# Stepwise redesign of a minibinder for a DUF4274 domain-containing protein

The target is a DUF4274 domain-containing protein from *Chitinophaga*.

Target sequence: MALPYLVYKKAIKDDFKQLPFEKLLFLGVWCCEYMDNKYGSYLNELGHEKEHKILTDAVLFLWSVIDNPSIIEDAVIKKQLKVLRNIDIDGLDFAKPKDCGILKIMEGIENTLTYIQKKDIEDIFACTYYPLDVLNAVMNSKLDPYTTPMKSGIDDPFFKEELDAQKKLVEYLQSNEKLTSADKHIFRD

Starting binder sequence: KLKRVEVSKLPNGYQVAVIAYEDGKEILRQIIRVDEESLKLLIEEYKARGYEVVINPEPLKKQ

Here is the predicted structure of the unmutated complex.
Amino acid sequence: MALPYLVYKKAIKDDFKQLPFEKLLFLGVWCCEYMDNKYGSYLNELGHEKEHKILTDAVLFLWSVIDNPSIIEDAVIKKQLKVLRNIDIDGLDFAKPKDCGILKIMEGIENTLTYIQKKDIEDIFACTYYPLDVLNAVMNSKLDPYTTPMKSGIDDPFFKEELDAQKKLVEYLQSNEKLTSADKHIFRD
Amino acid sequence: KLKRVEVSKLPNGYQVAVIAYEDGKEILRQIIRVDEESLKLLIEEYKARGYEVVINPEPLKKQ
């Protein structure tokens, strides 16, 4: 039996395909906001306050696109990507959940910016995996890969909480309601 | 940037290393441990994201 969150994510992919550009963009930025709030301050603990501000400013820019899509210009998006790609953070250990979280913030912002350019739904769908990927890293951080039996069908409350939040948002986005930066924490908390 | 998923057999499942490189420098490495059914779903998703999937022919051994 496969991991429940993988089965869920496969099952909802067709629902993602039905959403228009602005709603898919909201999903991507909503994931980036959550990840920055949950893991971004760890950069400050590592002495990388400048890099954390760059990530937060990128998320703020993405909210400004949500609130006013007319600011989208190719040169502006390219500039945002250049700033993001110039971040250099040494010494991260991707097996550690917080370090994985930082990297998934960066990936999520890049995917969301490239989604604005290319409108490839796979970029947004990847963003919705990133909170779950970090939770998987938490789960696996306590396992010896050579001696610990792998169990399928893991029923982890933290996976359920994230999956339920995503379900609520996807269902809500299928309505006619418009979401703005004022809704950045909807269904989270 | 180069994106790769490396799959290796373990005694009780599979290890999936999600790896990304930028200018030859490894910028991401995530380890995911799954059973066979989860492996199939995970490979499908990473292929859709544009990752190259590499299957290691031999099981990983403990060092």

Every structure and every binding outcome below was computed, not measured, so read them as predictions rather than laboratory results.

## Step 1: Q15L/R33K

Two strand residues of the binder change. Q15 only grazes the target's P145, while R33 packs against the target's P145 and M150. The modelled interface deteriorates sharply, and the parent stays as it was. The model gives no reliable placement for L15 or K33. K33 keeps the positive charge of R33, so loss of charge at that position cannot be the explanation; the cause stays open.

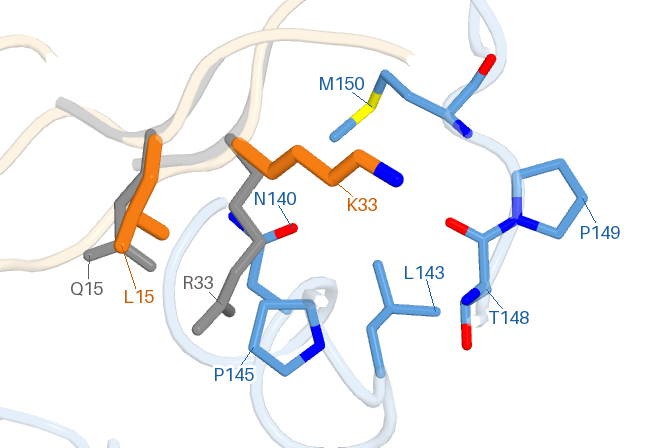
Close-up of R33K and Q15L, with the variant laid onto the earlier design's pose, near target residues P145, T148 and M150 (old side chain gray, new one orange, target blue). Each close-up shows one of several predicted models, with close polar atoms joined by dashes; the description keeps to bonds found in a majority of the models.

## Step 2: R33E/A48R

R33, resting on the target's P145 and M150, becomes acidic. On helix 1, the small A48, which lightly meets the target's K13 and E122, becomes a long, basic arginine. The result is a much poorer predicted binder, and the parent is kept. Neither new side chain can be placed with confidence. R48 would sit near both a like charge (K13) and an opposite one (E122), so the old contacts do not settle why.

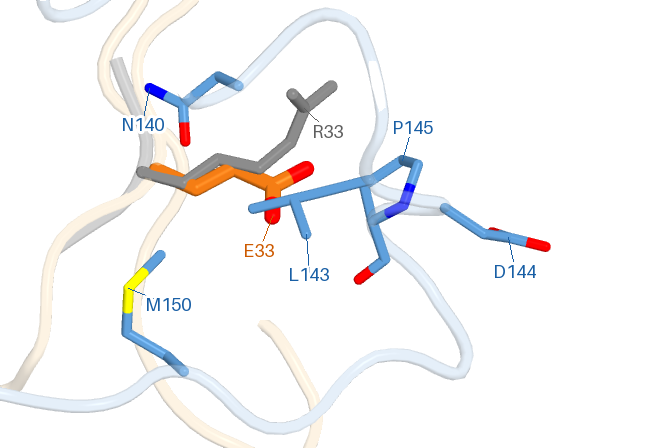
Close-up of R33E, with the variant laid onto the earlier design's pose, near target residues D144, P145 and M150.

## Step 3: E22D/R33M/K62L

The binder's E22, in a loop, has no lasting contact with the target. R33 packs on the target's P145 and M150. K62, near the binder's C-terminus, forms a salt bridge with the target's D144 and packs on Y146. Predicted affinity decreases, and the parent is unchanged. The new contacts are not resolved. One likely contributor is K62L, since leucine has no charge to pair with D144.

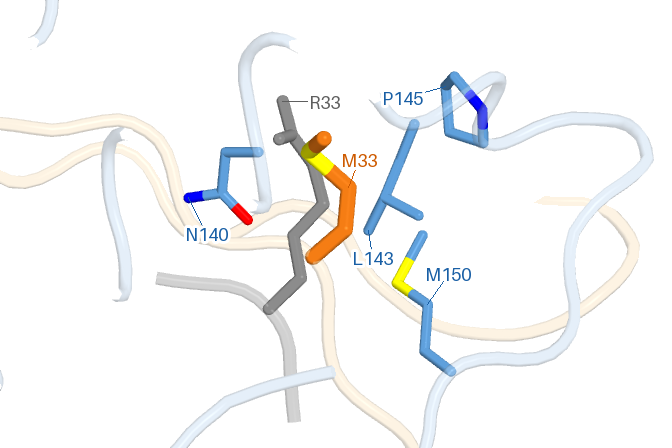
Close-up of R33M beside target residues N140, L143, P145 and M150.

## Step 4: V34L/D35E/E37Y/L60M

Three of these substitutions lie where strand 3 runs into helix 1. V34 brushes the target's L3 and M150, D35 brushes M1 and A2, and E37 hydrogen-bonds to the backbone of M1 and A2 while packing on both. L60, in the C-terminal loop, lightly meets Y146. The modelled interface deteriorates markedly, so nothing is carried forward. No dependable pose emerges. Y37 lacks the carboxylate of E37, which may cost the contact with the target's first residues.

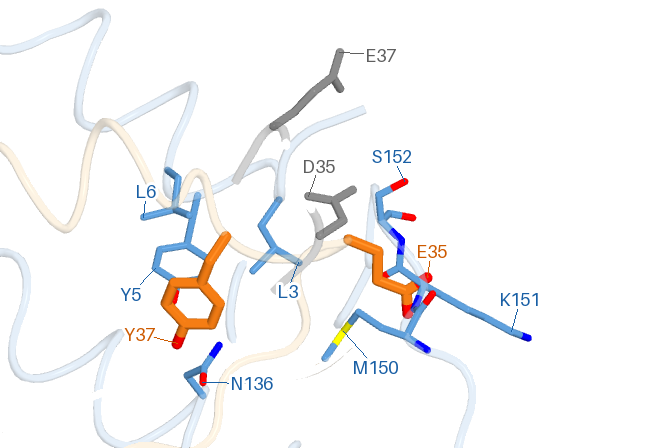
Close-up of D35E and E37Y, with the variant laid onto the earlier design's pose, near target residues L3, L6 and M150.

## Step 5: R29W/R33K/E45L/K62V

R29 packs on the target's F94, and R33 on P145 and M150. E45 has a salt bridge with K13, packs on F125 and Y129, and lies near the like charge of E122. K62 pairs with D144 and packs on Y146. This is a poorer predicted binder, and the parent stands. The variant's contacts are too uncertain to read. E45L and K62V each remove a charge that had an opposite partner, a plausible reason for the loss.

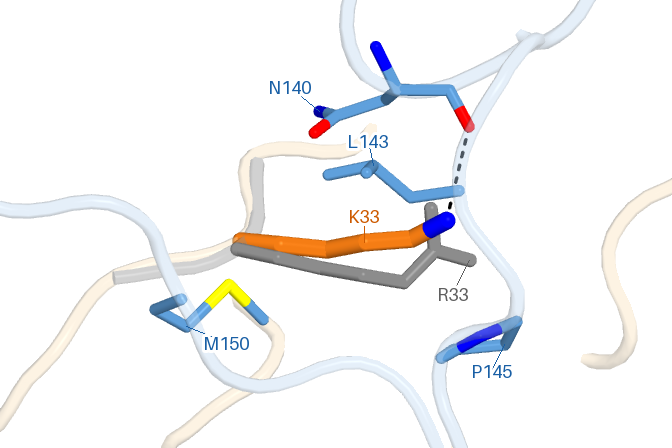
Close-up of R33K beside target residues N140, L143, P145 and M150.

## Step 6: K1M/I31L/R33K/R49E

K1 forms a salt bridge with the target's E110. I31 barely reaches N136, R33 packs on P145 and M150, and R49 packs on A126 and Y129. Predicted affinity decreases by a wide margin, leaving the parent in place. The model offers no trustworthy arrangement of the new side chains. M1 cannot pair with E110, which may contribute, though four substitutions arrive together.

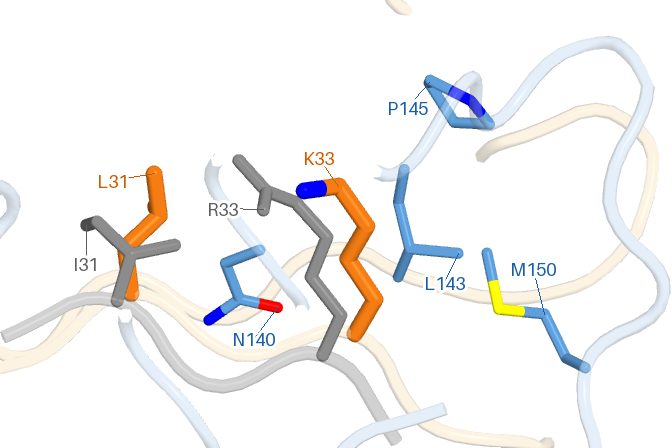
Close-up of R33K and I31L near target residues N140, L143, P145 and M150.

## Step 7: R33A/D35V/E37D

R33 again loses its long side chain, which packs on the target's P145 and M150. D35 lightly touches M1 and A2, and E37 holds the backbone of those same two residues. The modelled interface is far worse than the parent's, and the parent remains. Where the new residues would settle is unclear. A33 is simply small, with little side chain left to cover P145 and M150, a probable part of the cost.

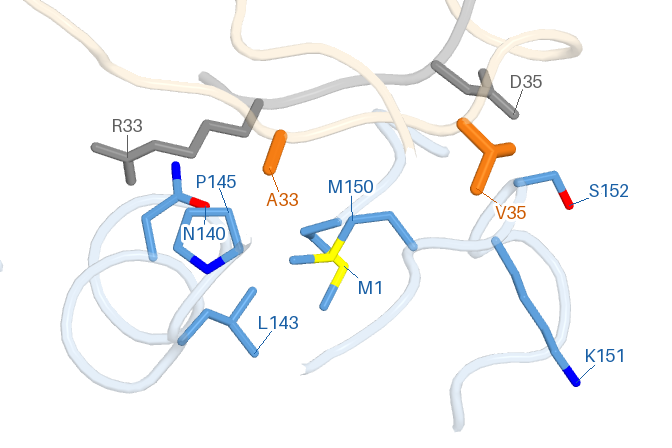
Close-up of R33A and D35V near target residues M1, P145 and M150.

## Step 8: L28F/I31V/E44D

L28 lightly meets the target's F94 and E107, I31 just reaches N136, and E44 on helix 1 forms a salt bridge with K10. The variant is a poorer predicted binder, so the parent is retained. Its new contacts cannot be assigned. D44 keeps the negative charge on a shorter side chain, which may reach K10 less well.

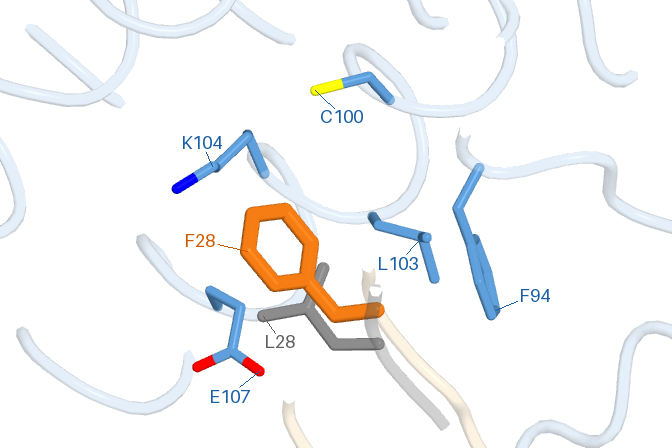
Close-up of L28F near target residues F94, L103, K104 and E107.

## Step 9: E44Y/E45D

These neighbors on helix 1 both face target lysines: E44 pairs with K10, and E45 with K13. E45 also packs on F125 and Y129, close to the like charge of E122. Predicted affinity decreases greatly, and neither substitution is kept. The pose is not dependable. Y44 has no negative charge for K10 and D45 is shorter than E45, so weaker pairing with the two lysines is a reasonable inference.

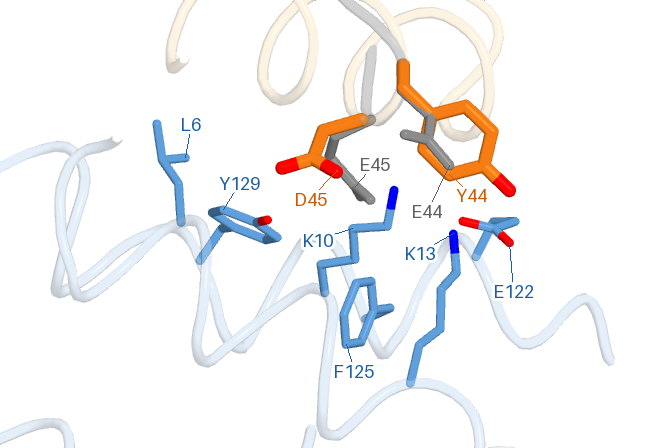
Close-up of E45D and E44Y, with the variant laid onto the earlier design's pose, near target residues K10, K13, F125 and Y129.

## Step 10: L10R/P11I/I27W/Q30H

L10 packs on the target's Y146, and P11 lightly touches it. I27 skims F94, while Q30 on strand 3 hydrogen-bonds to K104. The modelled interface deteriorates, and the parent carries on unchanged. No new contact can be named with confidence. L10R replaces a greasy side chain with a charged one beside Y146, which may hurt, but the four changes are not separated.

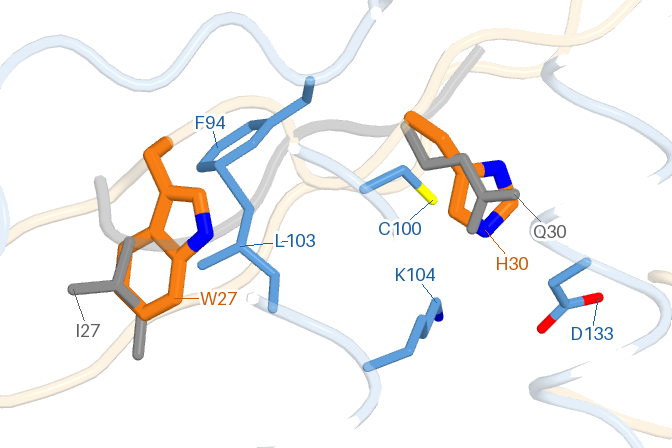
Close-up of Q30H and I27W, with the variant laid onto the earlier design's pose, near target residues F94, K104 and D133.

## Step 11: K1E/L10I/D35S/L41Q

K1 pairs with the target's E110, L10 packs on Y146, and D35 grazes M1 and A2. L41, on helix 1, packs against L6, V7 and K10. This is a much poorer predicted binder, and the parent holds. The new side chains have no secure placement. Q41 is polar where L41 met the greasy L6 and V7, a likely contributor.

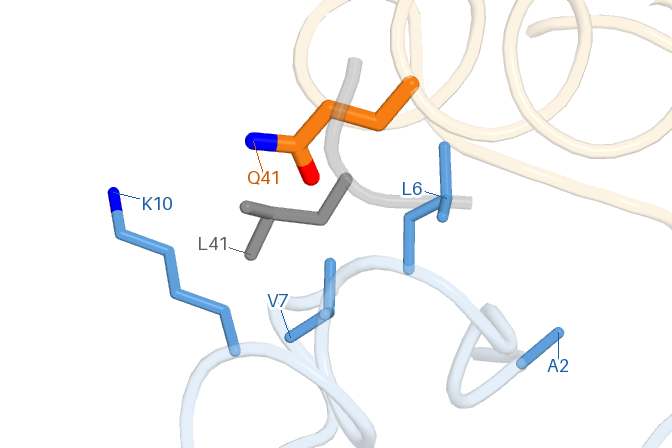
Close-up of L41Q near target residues A2, L6, V7 and K10.

## Step 12: I27M/I32Y

I27 touches the target's F94 only lightly, and I32 on strand 3 does the same with N136. Predicted affinity increases greatly, so M27 and Y32 both enter the parent. Y32 now hydrogen-bonds to D133 and packs on it, while M27 has no steady contact. The backbone of I31 gains hydrogen bonds to N136 and N140, although E37 loses its packing on A2. The polar hydroxyl of Y32, which isoleucine lacks, probably helps, but the pair was not tested apart.

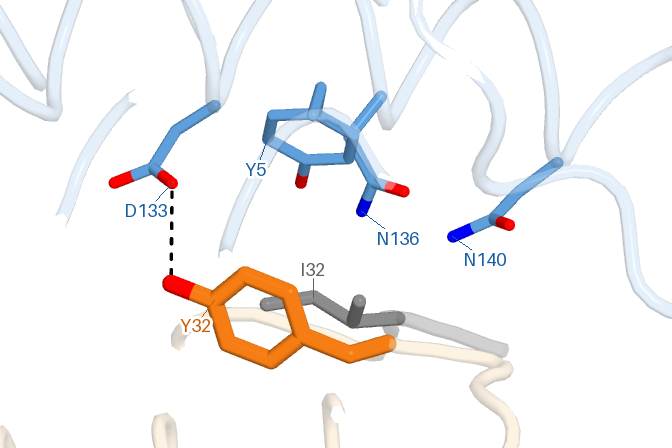
Close-up of I32Y near target residues Y5, D133, N136 and N140.

## Step 13: V34A/R49I/L60E

In the updated parent, V34 brushes the target's M150, R49 packs on A126, and L60 lightly meets Y146. The modelled interface deteriorates severely, and the parent is untouched. The variant's pose is unreliable. The old contacts are modest, so they do not explain so large a drop.

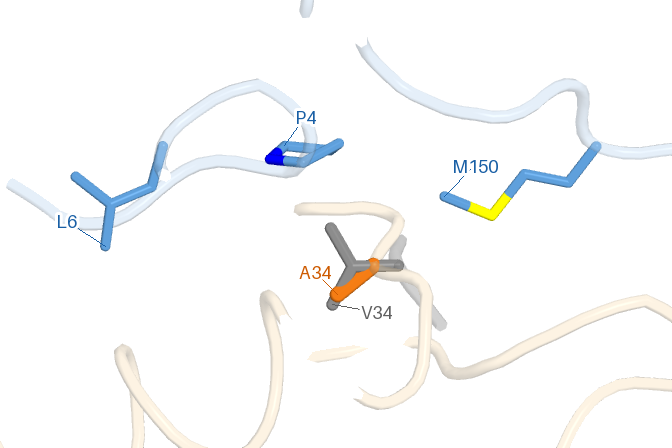
Close-up of V34A near target residues P4, L6 and M150.

## Step 14: R29Y/L41F/R49Y

R29 packs on the target's F94 and now also has a salt bridge with E107. L41 packs on L6, V7 and K10, and R49 on A126. The variant is a far poorer predicted binder, and all three substitutions are dropped. Here the contacts can be read. Y29 keeps F94 but not the E107 pairing, F41 shifts to L3 and V7, and Y49 makes only faint contacts. Q30 gains hydrogen bonds to D133 and N136, yet Y32 loses its own to D133 and E45 its salt bridge with K13. Lost charge pairing probably outweighs the gains.

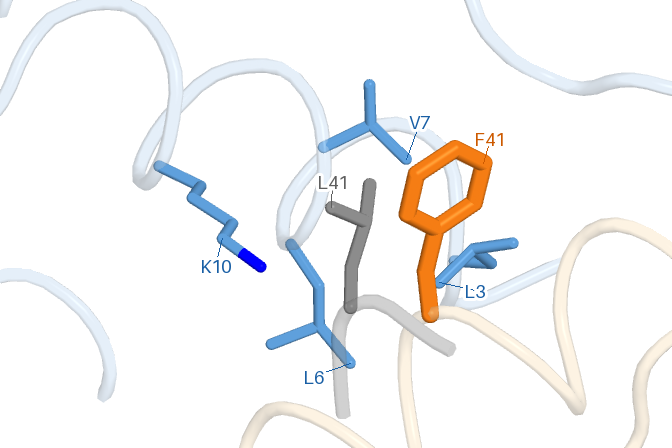
Close-up of L41F near target residues L3, L6, V7 and K10.

## Step 15: S38E/E44A/L60F/K61A

S38 lightly touches the target's L6, E44 lies near K10, and L60 grazes Y146. K61 hydrogen-bonds to Y146 through its backbone. Predicted affinity falls steeply, and the parent is kept. The model does not fix the new contacts. A44 has no negative charge to offer K10, one possible cause among four changes.

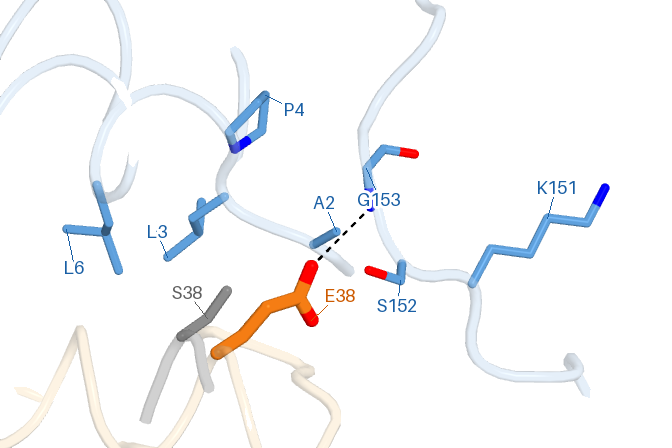
Close-up of S38E near target residues A2, L3, L6 and K151.

## Step 16: N12T/Q30Y/R33H/P57K

N12 loosely touches the target's Y146 to M150 stretch. Q30 hydrogen-bonds to K104 and to the backbone of D133, R33 packs on N140 and P145, and P57 makes no steady contact. The result is a better predicted binder, and all four substitutions join the parent. T12 hydrogen-bonds to the backbone of P145 and packs along the loop. Y30 packs on C100, K104 and D133, keeps the bond to D133's backbone and adds one to N136. H33 packs on P145 and M150, while K57 still touches nothing. The backbone of I31 loses its bonds to N136 and N140. Tyrosine's ring and hydroxyl, able to pack and hydrogen-bond at once, may explain part of the gain.

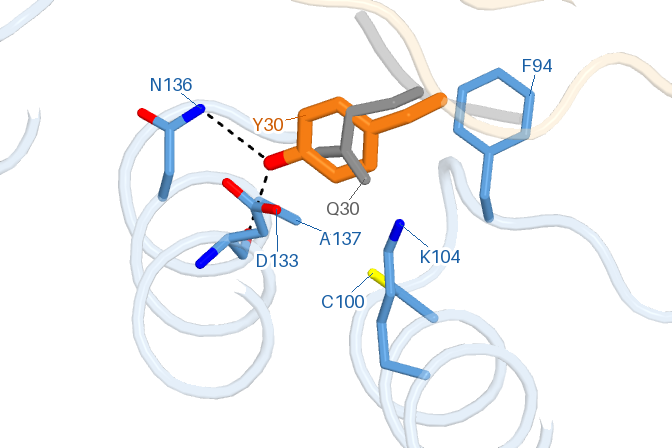
Close-up of Q30Y near target residues C100, K104, D133 and N136.

## Step 17: D23M/E37H/E45K

D23 has no steady contact. E37 hydrogen-bonds to the backbone of the target's A2, and E45 pairs with K13 while packing on F125 and Y129. The modelled interface deteriorates heavily, and the parent stays. The binder adopts a different pose: K45 pairs with E107 and bonds to N111 and Y130, and H37 packs on E122. With its charge reversed, residue 45 can no longer pair with K13, which may have helped undo the old arrangement.

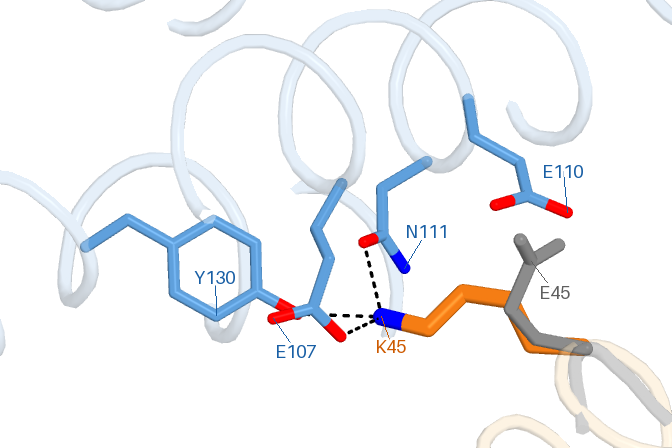
Close-up of E45K, with the old binder laid onto the new pose, near target residues E107, E110, N111 and Y130.

## Step 18: V5I/E22K/L28P

V5 does not touch the target, E22 lies near the like charge of E110, and L28 packs on F94. Predicted affinity increases, and I5, K22 and P28 are carried forward. K22 hydrogen-bonds to the backbone of R85 and packs on it, P28 reaches both F94 and L103, and the backbone of I31 regains its bond to N140. E22K also removes a like-charge clash with E110, a plausible source of the gain, though the three changes came together.

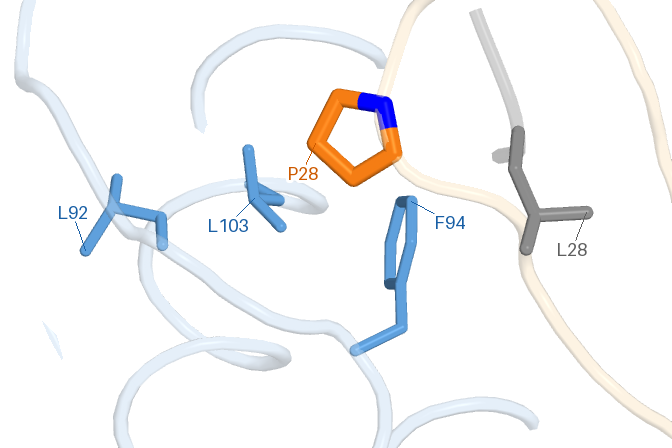
Close-up of L28P near target residues L92, F94 and L103.

## The final design

The last parent is the best of the run, with a far better predicted ranking than the start.

Final binder sequence: KLKRIEVSKLPTGYQVAVIAYKDGKEMPRYIYHVDEESLKLLIEEYKARGYEVVINKEPLKKQ

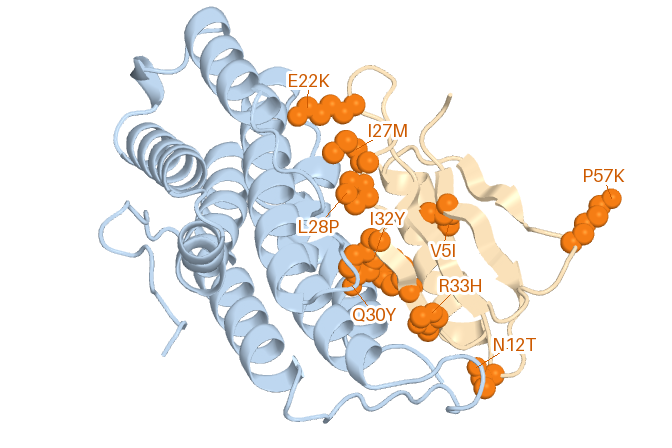
The whole final complex, target pale blue and binder pale orange, with side chains that differ from the start as orange spheres.

## What this target wants from a binder

The predictions favor a helix 1 that stays acidic where it faces target lysines: E44 toward K10 and E45 toward K13. Every replacement tried at either position came in a poorer predicted binder, always alongside other changes. Between them, L41 suits the greasy patch of L6 and V7; neither polar Q41 nor bulkier F41 appeared in a better design. E37 is best left as glutamate, holding the target's first residues.

On strand 3, the predictions favor tyrosine at position 30, where it meets F94, C100, K104, D133 and N136. Y32 arrived with a large predicted gain, but it has no listed contact in the final model, so its role there is uncertain. At position 33, histidine came with a gain, while lysine, glutamate, methionine and alanine did not.

In the loops, T12 and L10 suit the stretch around P145 and Y146, K62 pairs with D144, and P28 covers F94 and L103. K22 is favored over an acid near E110. What to avoid, on these predictions, is removing or reversing a charge that already has a partner, or putting polar groups into the greasy patch. Since no substitution was tested alone, each lesson remains provisional.